# Mutating a nanobody against 3-oxoacyl-ACP reductase

A tyrosine, of the kind this enzyme family uses for catalysis, marks a loop-rich site on the target, 3-oxoacyl-ACP reductase from Archangium. The binder is a 126-residue nanobody, numbered sequentially. All structures and binding effects here are computed, not measured.

Target: MKVSELKVVVTGAAGGLGRHFCLSLCREGASVAAVDLNADGLTSLARDAEGLPGKLRTYSADVTRPEDTGEVVRRAQAELGPLNGLVNNAGIARDGRLLKVDERREEVLRMPREQWQKVLDVNLTGPFYMAREVAAAMVESKTRPGIIINISSISRHGIVGQANYSAAKAGVAVSSRVWAQELAPFGIRVVAIAPGFVRTGLIGVMSQEALEDVVSRVPMARLGEPEEIYAGLRFSIECDYFNGRCLDIDGGLGV

Starting nanobody: QVQLVESGGGLVQAGGSLRLSCAVSGRTFSDYDMGWFRQAPGKEREFVAGISWDGDRTYVADSAKGRFTISRDNAKNSVYLQMDSLKPEDTALYYCAAFDMGFIPGLFFIDGSVYWGQGTQVTVSS

Backbone model:
Amino acid sequence: MKVSELKVVVTGAAGGLGRHFCLSLCREGASVAAVDLNADGLTSLARDAEGLPGKLRTYSADVTRPEDTGEVVRRAQAELGPLNGLVNNAGIARDGRLLKVDERREEVLRMPREQWQKVLDVNLTGPFYMAREVAAAMVESKTRPGIIINISSISRHGIVGQANYSAAKAGVAVSSRVWAQELAPFGIRVVAIAPGFVRTGLIGVMSQEALEDVVSRVPMARLGEPEEIYAGLRFSIECDYFNGRCLDIDGGLGV
Amino acid sequence: QVQLVESGGGLVQAGGSLRLSCAVSGRTFSDYDMGWFRQAPGKEREFVAGISWDGDRTYVADSAKGRFTISRDNAKNSVYLQMDSLKPEDTALYYCAAFDMGFIPGLFFIDGSVYWGQGTQVTVSS
């Protein structure tokens, strides 16, 4: 597929990697439906996309609500034409251990249900809702070829303090493999991308000690840049034989 | 939608102290990691201090280490920045921020949405 022919939904579009993906896709001529809960962030994104070759439309929506995901797909198709892509990038983290010992109170605190469930809702169930609605729309409109890209993480292999995040990110990687097989008859590819440590967001205020600790774990001895993850996104779009796999982009960080 | 309202800014002499407060409403406060940022005129917004959603982990930028302390009170839906030994270079507009994405101790990677307050001015005179 060519990026310039893409009509793609991107979730988590207001910041981080999602913002970078939206702008980079628009620079290459794609039509982008940018989805996030943060209305101010979406307004900022739309402003930055002005004058780029592609098109961008914004949709304030909660990916954990099936009504919202269905409505976004309908509106995006009305405004941009038949969709042929999805990037499931929305995600949150609520890191914590299964147990926390409070020695002063002689208590064993448990990870609360909500801390567990909120991460699964956004990072696992949300991608399911979006994939279902976009794939159904492509089948109904007979739009082919199509691509679904799920943003996983190096954490899918398990990181201490991230059982909820790791479970969700493992789930989207596995689901990509299943959906690739189910949706192949419709000309829809489904893949995952697993970033390692990437320089994103508004903060560049890493202490020298914290930076050295992080980079010491990465064989390439640096953070990834957002454009390096986007290179994997573009490869996934353009390589028509790439399907049902997870592309690790982590500087050789092994888990 | 989450709303953040900062207070406690003002004019103070060098060596003095201020305590900033940020009241959070509109969503469950304990859902968010919280941070303080500042922006001096003509400069980029910079990180000052961060605290995890449960208060267990804190991080303070090198420029403020030993002088600034971040804390939170989940019962009052508030986050605080205690600023001691203030210097003229601490003069800035101070913003409270809430993060959907987890704040990793010692790291400043924010991948996700950030909610900002309107800011409170801190001015440190020599």

Each mutant is compared with the working design, the best so far. Residues are the nanobody's unless marked as the target's. The starting nanobody has no reliable pose, so its contacts are unknown.

## F99N

F99N puts a small amide in CDR3. True or false: mutant and working design bind about equally?

Prediction: True. N99 makes no lasting target contact, and the mutation is not kept.

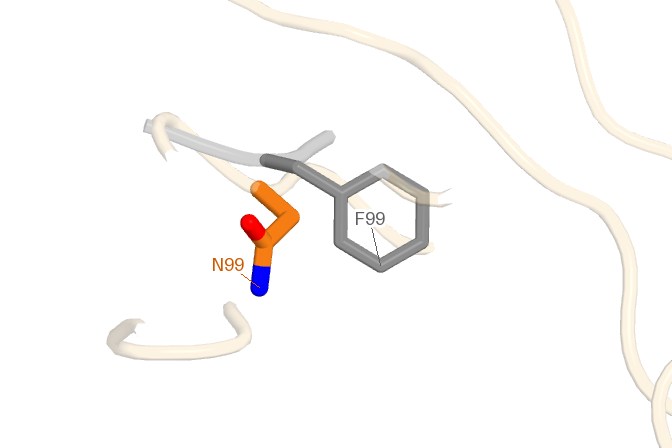
F99N, with no target residue near enough to draw; close-ups show old side chains gray, new ones orange and target residues blue. Only one of the repeated predictions is pictured each time, with dashes for its possible hydrogen bonds; the text counts only contacts that most of the models share.

## D54H, Y59T, G106A, F108G

These alter CDR2 and CDR3, removing two aromatic side chains. What is their effect on binding?

Prediction: Unfavourable. The pose remains uncertain, and no single mutation can be blamed.

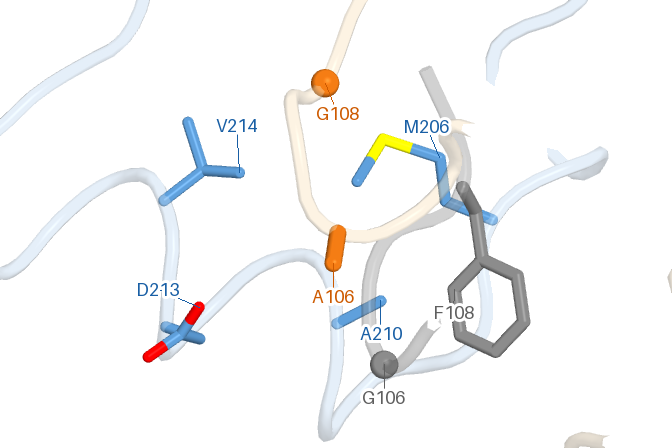
F108G and G106A with target M206, A210, D213 and V214.

## D54S

Might D54S, which removes a CDR2 charge, make a weaker binder?

Prediction: Yes, weaker. No dependable contacts emerge to explain why.

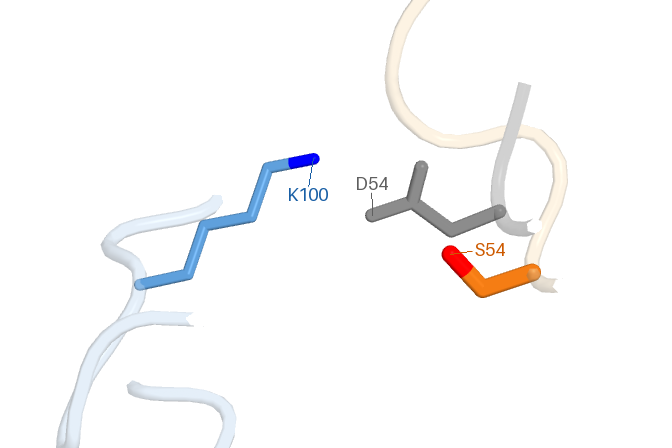
D54S with target K100.

## D56L

D56L makes another CDR2 acid hydrophobic. How does the favourability of binding change?

Prediction: It goes down, again without a settled pose.

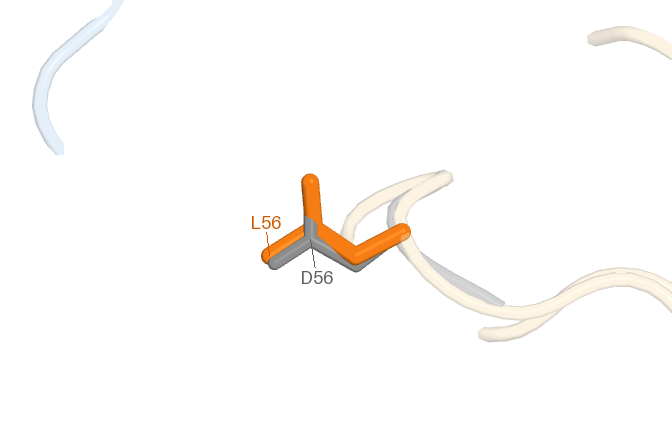
D56L, with no target residue near enough to draw.

## D56N

D56N keeps the shape but drops the charge. Is binding more or less avid?

Prediction: Less avid, it seems. The pose is unresolved, but losses with both leucine and asparagine suggest the charge matters.

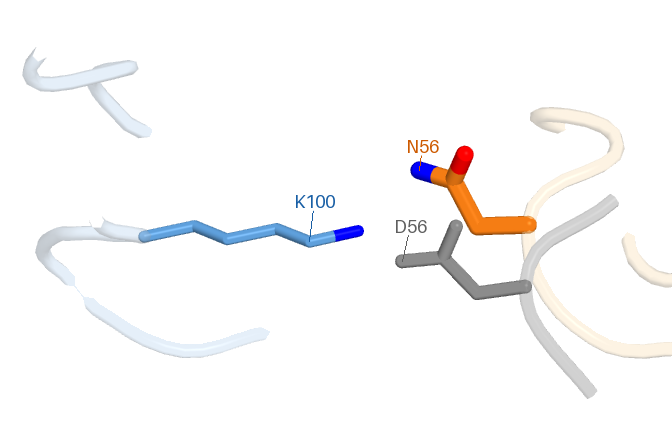
D56N with target K100.

## D54T, D100R, F109R, S113D

These chiefly rearrange CDR3's charges. Does binding go down?

Prediction: Yes, it drops. With no trustworthy pose, the cause stays open.

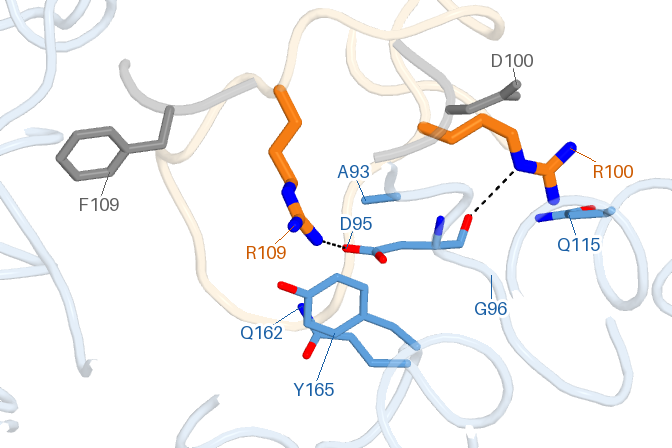
F109R and D100R with target A93, D95, Q162 and Y165.

## Y32V, F99L, I110F, G112V

These place hydrophobic side chains in CDR1 and CDR3. True or false: binding stays about the same?

Prediction: False; the mutant binds worse and still finds no clear placement.

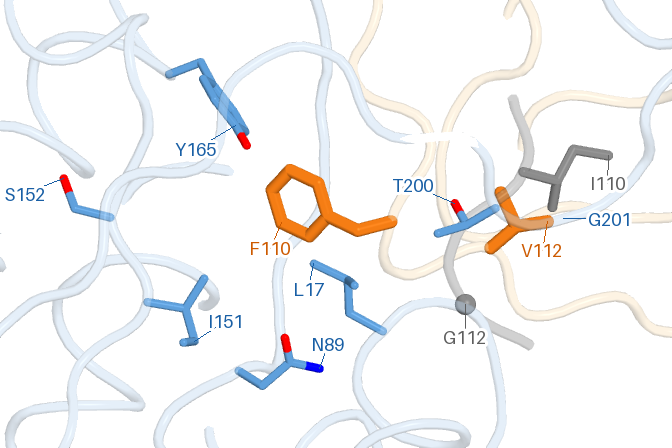
I110F and G112V with target L17, N89, Y165 and T200.

## D111I

D111I exchanges a CDR3 acid for a branched hydrocarbon. What does it do to binding?

Prediction: Binding improves greatly, and this becomes the working design. A pose emerges, with I111 lightly touching target G91, I92 and A93. Such slight contact suggests that much of the gain comes from sparing this nonpolar patch a buried charge.

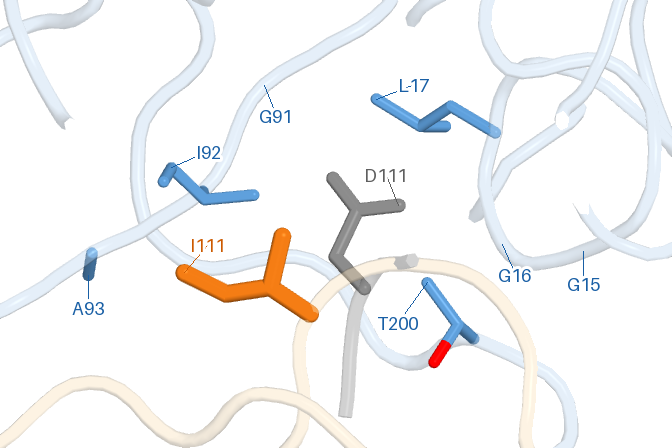
D111I with target G91, I92 and A93.

## F108L

F108, in CDR3, has no consistent target contact. Might F108L weaken binding?

Prediction: Yes, greatly, and the pose becomes unreliable. Contacts do not explain this; the ring may support the loop in this design.

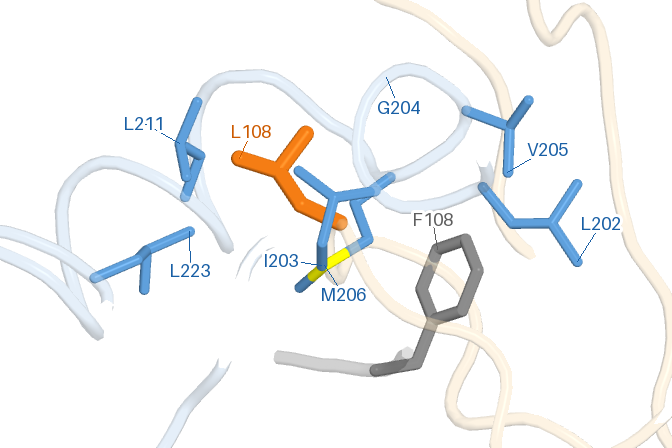
F108L with target L202, G204, V205 and M206.

## F109Y, I110P, G112D, Y115F

In CDR3, I110 rests against target L202, G112 grazes target G15 and G16, and Y115 lies on target N38; F109 has no regular partner. How do these mutations affect the favourability of binding?

Prediction: It falls sharply, with no clear pose. Proline may distort the loop, or aspartate crowd the target's glycines, but neither is tested alone.

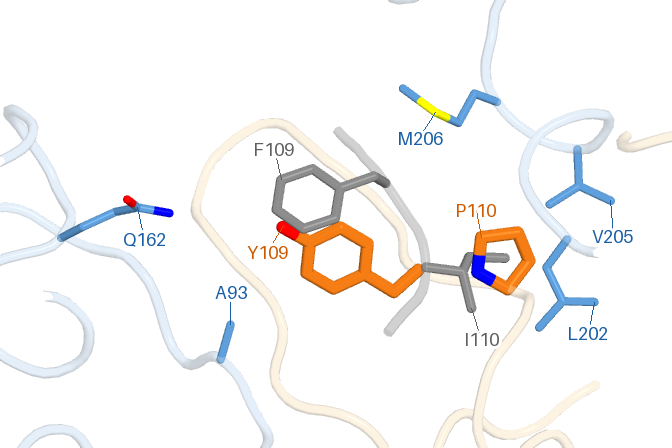
I110P and F109Y with target A93, Q162, L202 and M206.

## V114L

The backbone of V114, in CDR3, hydrogen-bonds to target N38. Is binding more or less avid after V114L?

Prediction: Far less avid. That bond survives, but F103's backbone bond to target D95 disappears. Perhaps the longer side chain disturbs the loop.

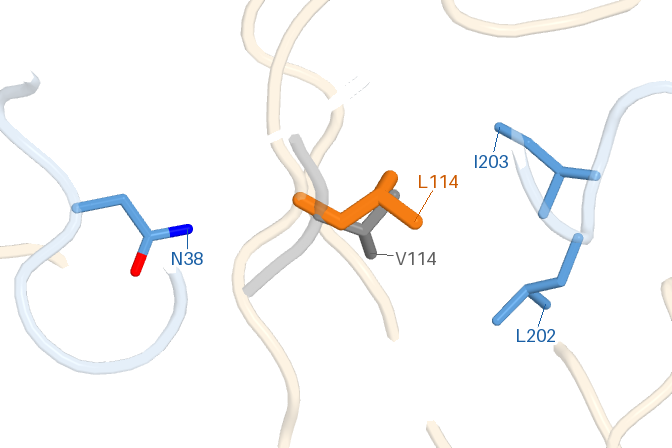
V114L with target N38, L202 and I203.

## R57A, G106V, F108P, Y115F

R57, in CDR2, hydrogen-bonds to target D95's backbone. G106 brushes target A210, Y115 lies on target N38, and F108 lacks a stable partner. Do these mutations lower binding?

Prediction: Yes, steeply. The pose shifts: A57 loses contact, V106 skims target D95, V160 and Q162, P108 meets target M206, and F115 stays on target N38. D100 gives up target I92 and its salt bridge with target R94, and approaches target D36. That like-charge pairing probably contributes.

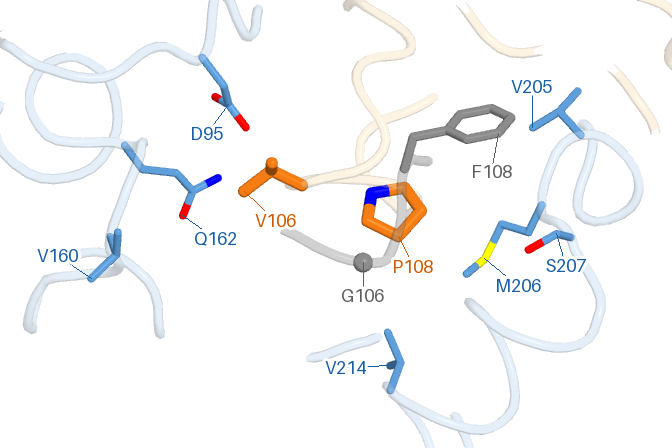
F108P and G106V with target D95, V160, Q162 and M206.

## F103I

F103, in CDR3, bonds to target D95 through its backbone. True or false: F103I binds about as well?

Prediction: False; it binds far worse. I103 holds no contact, and the pose moves. D100 again trades target I92 and R94 for a place near target D36, while I104 leaves target F197. The ring may help position this version of the loop.

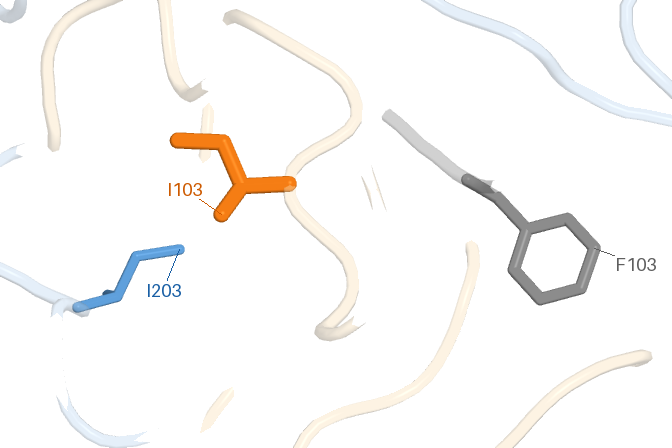
F103I with target I203.

## D31T

D31, in CDR1, forms a salt bridge with target K118 and a backbone hydrogen bond to target R94. What is the effect of D31T?

Prediction: Strongly unfavourable, leaving the pose uncertain. Threonine cannot pair charges with lysine, so the salt bridge is probably an anchor.

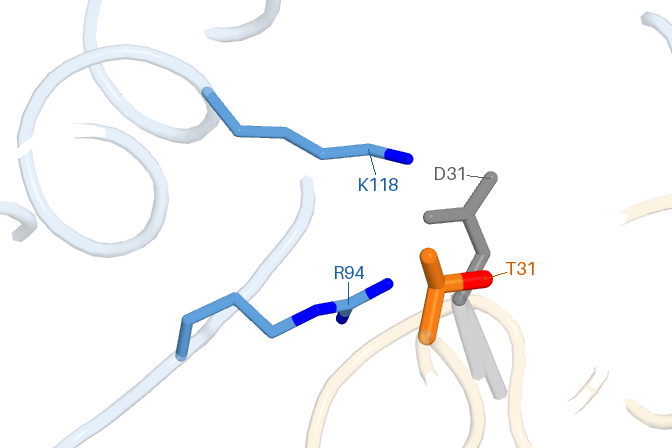
D31T with target R94 and K118.

## G102Y, F103H, I110W, Y115R

G102 just reaches target A93 and D95, and F103's backbone bonds to the latter. I110 and Y115 contact target L202 and N38, respectively. Might these mutations weaken binding?

Prediction: Yes, by a lot, and no firm pose remains. The added bulk may not fit, though the individual effects cannot be separated.

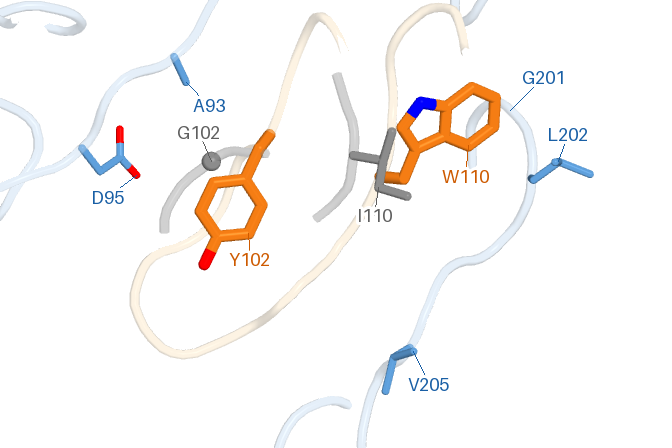
I110W and G102Y with target A93, D95, L202 and V205.

## G102R

G102R puts a long, positive side chain where glycine grazes target A93 and D95. How does the favourability of binding change?

Prediction: It goes up, making this the working design. R102 lies against target D95, Q162 and Y165, forming a salt bridge with D95. G106 gains a backbone bond with target M206, while F103 loses its bond to target D95. Giving this polar pocket a complementary partner likely explains the gain.

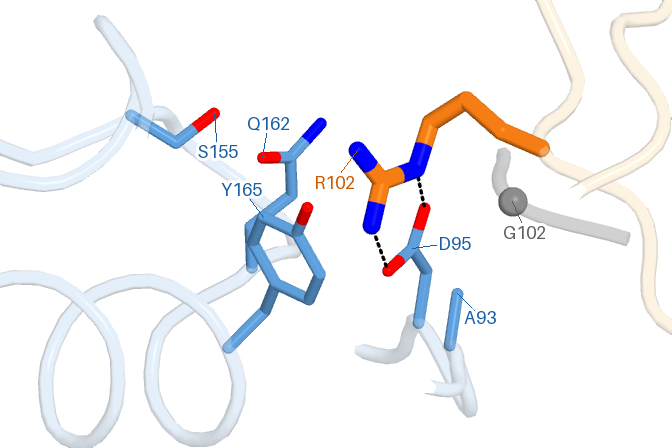
G102R with target A93, D95, Q162 and Y165.

## D100N, R102T, F103I, F108L

D100 contacts target I92 and pairs with target R94, while R102 pairs with target D95. F103 now has no persistent contact, and F108 sits on target G204, bonded backbone to backbone. Is the mutant's binding more or less avid?

Prediction: More avid, and the whole set is kept. N100 stays on target I92 and hydrogen-bonds to target R94. T102 hydrogen-bonds to target D95 and Q162, I103 brushes target D95, and L108 preserves both links to target G204. R57 bonds to target D95's backbone, L107 gains target I203, and I111 reaches target Y165.

Neutral hydrogen bonds apparently can replace both salt bridges, though no mutation earns individual credit. F103I and F108L were each predicted to be very harmful alone, so their effects seem to depend on their neighbours.

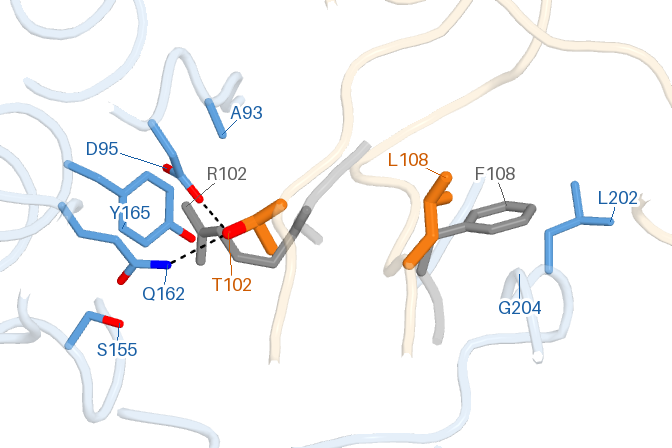
R102T and F108L with target D95, Q162, Y165 and G204.

## What this target wants

The best design carries D100N, G102T, F103I, F108L and D111I. It has a confidently modelled interface and is predicted to bind far better than the start.

Final nanobody: QVQLVESGGGLVQAGGSLRLSCAVSGRTFSDYDMGWFRQAPGKEREFVAGISWDGDRTYVADSAKGRFTISRDNAKNSVYLQMDSLKPEDTALYYCAAFNMTIIPGLLFIIGSVYWGQGTQVTVSS

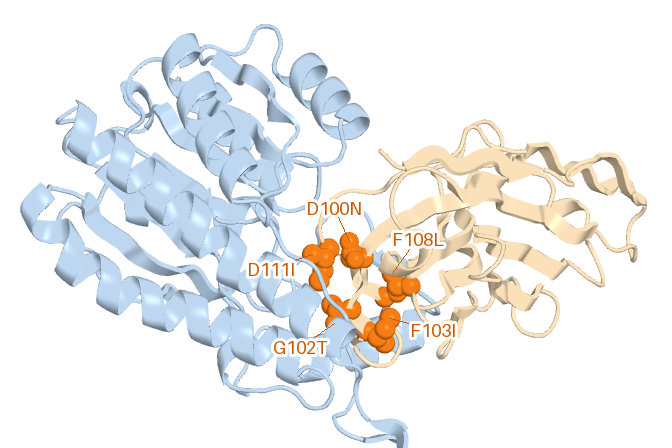
The final complex, with the target pale blue, the nanobody pale orange and mutated side chains as orange spheres.

The predictions favour a CDR3 with a hydrophobic face. Isoleucine at 111 meets target I92, A93 and Y165, while I104, L107 and F109 together cover target F197, I203, V205, L211 and V214. Beside that face, they favour polar partners: at 100 for target R94, and at 102 for target D95 and Q162.

Around the edges, they favour acids at 31 and 56, opposite target K118 and K100. The final model also has R57 bonded to target D95, residues 113 to 115 holding target N38, and backbone bonds from L108 and D62 to target G204 and M206.

They argue against aspartate at 111, removing the acids at 31, 54 or 56, and leucine at 114. Replacing the rings at 103 and 108 is favoured only in the final combination, so a mutation is best judged in the loop that will carry it.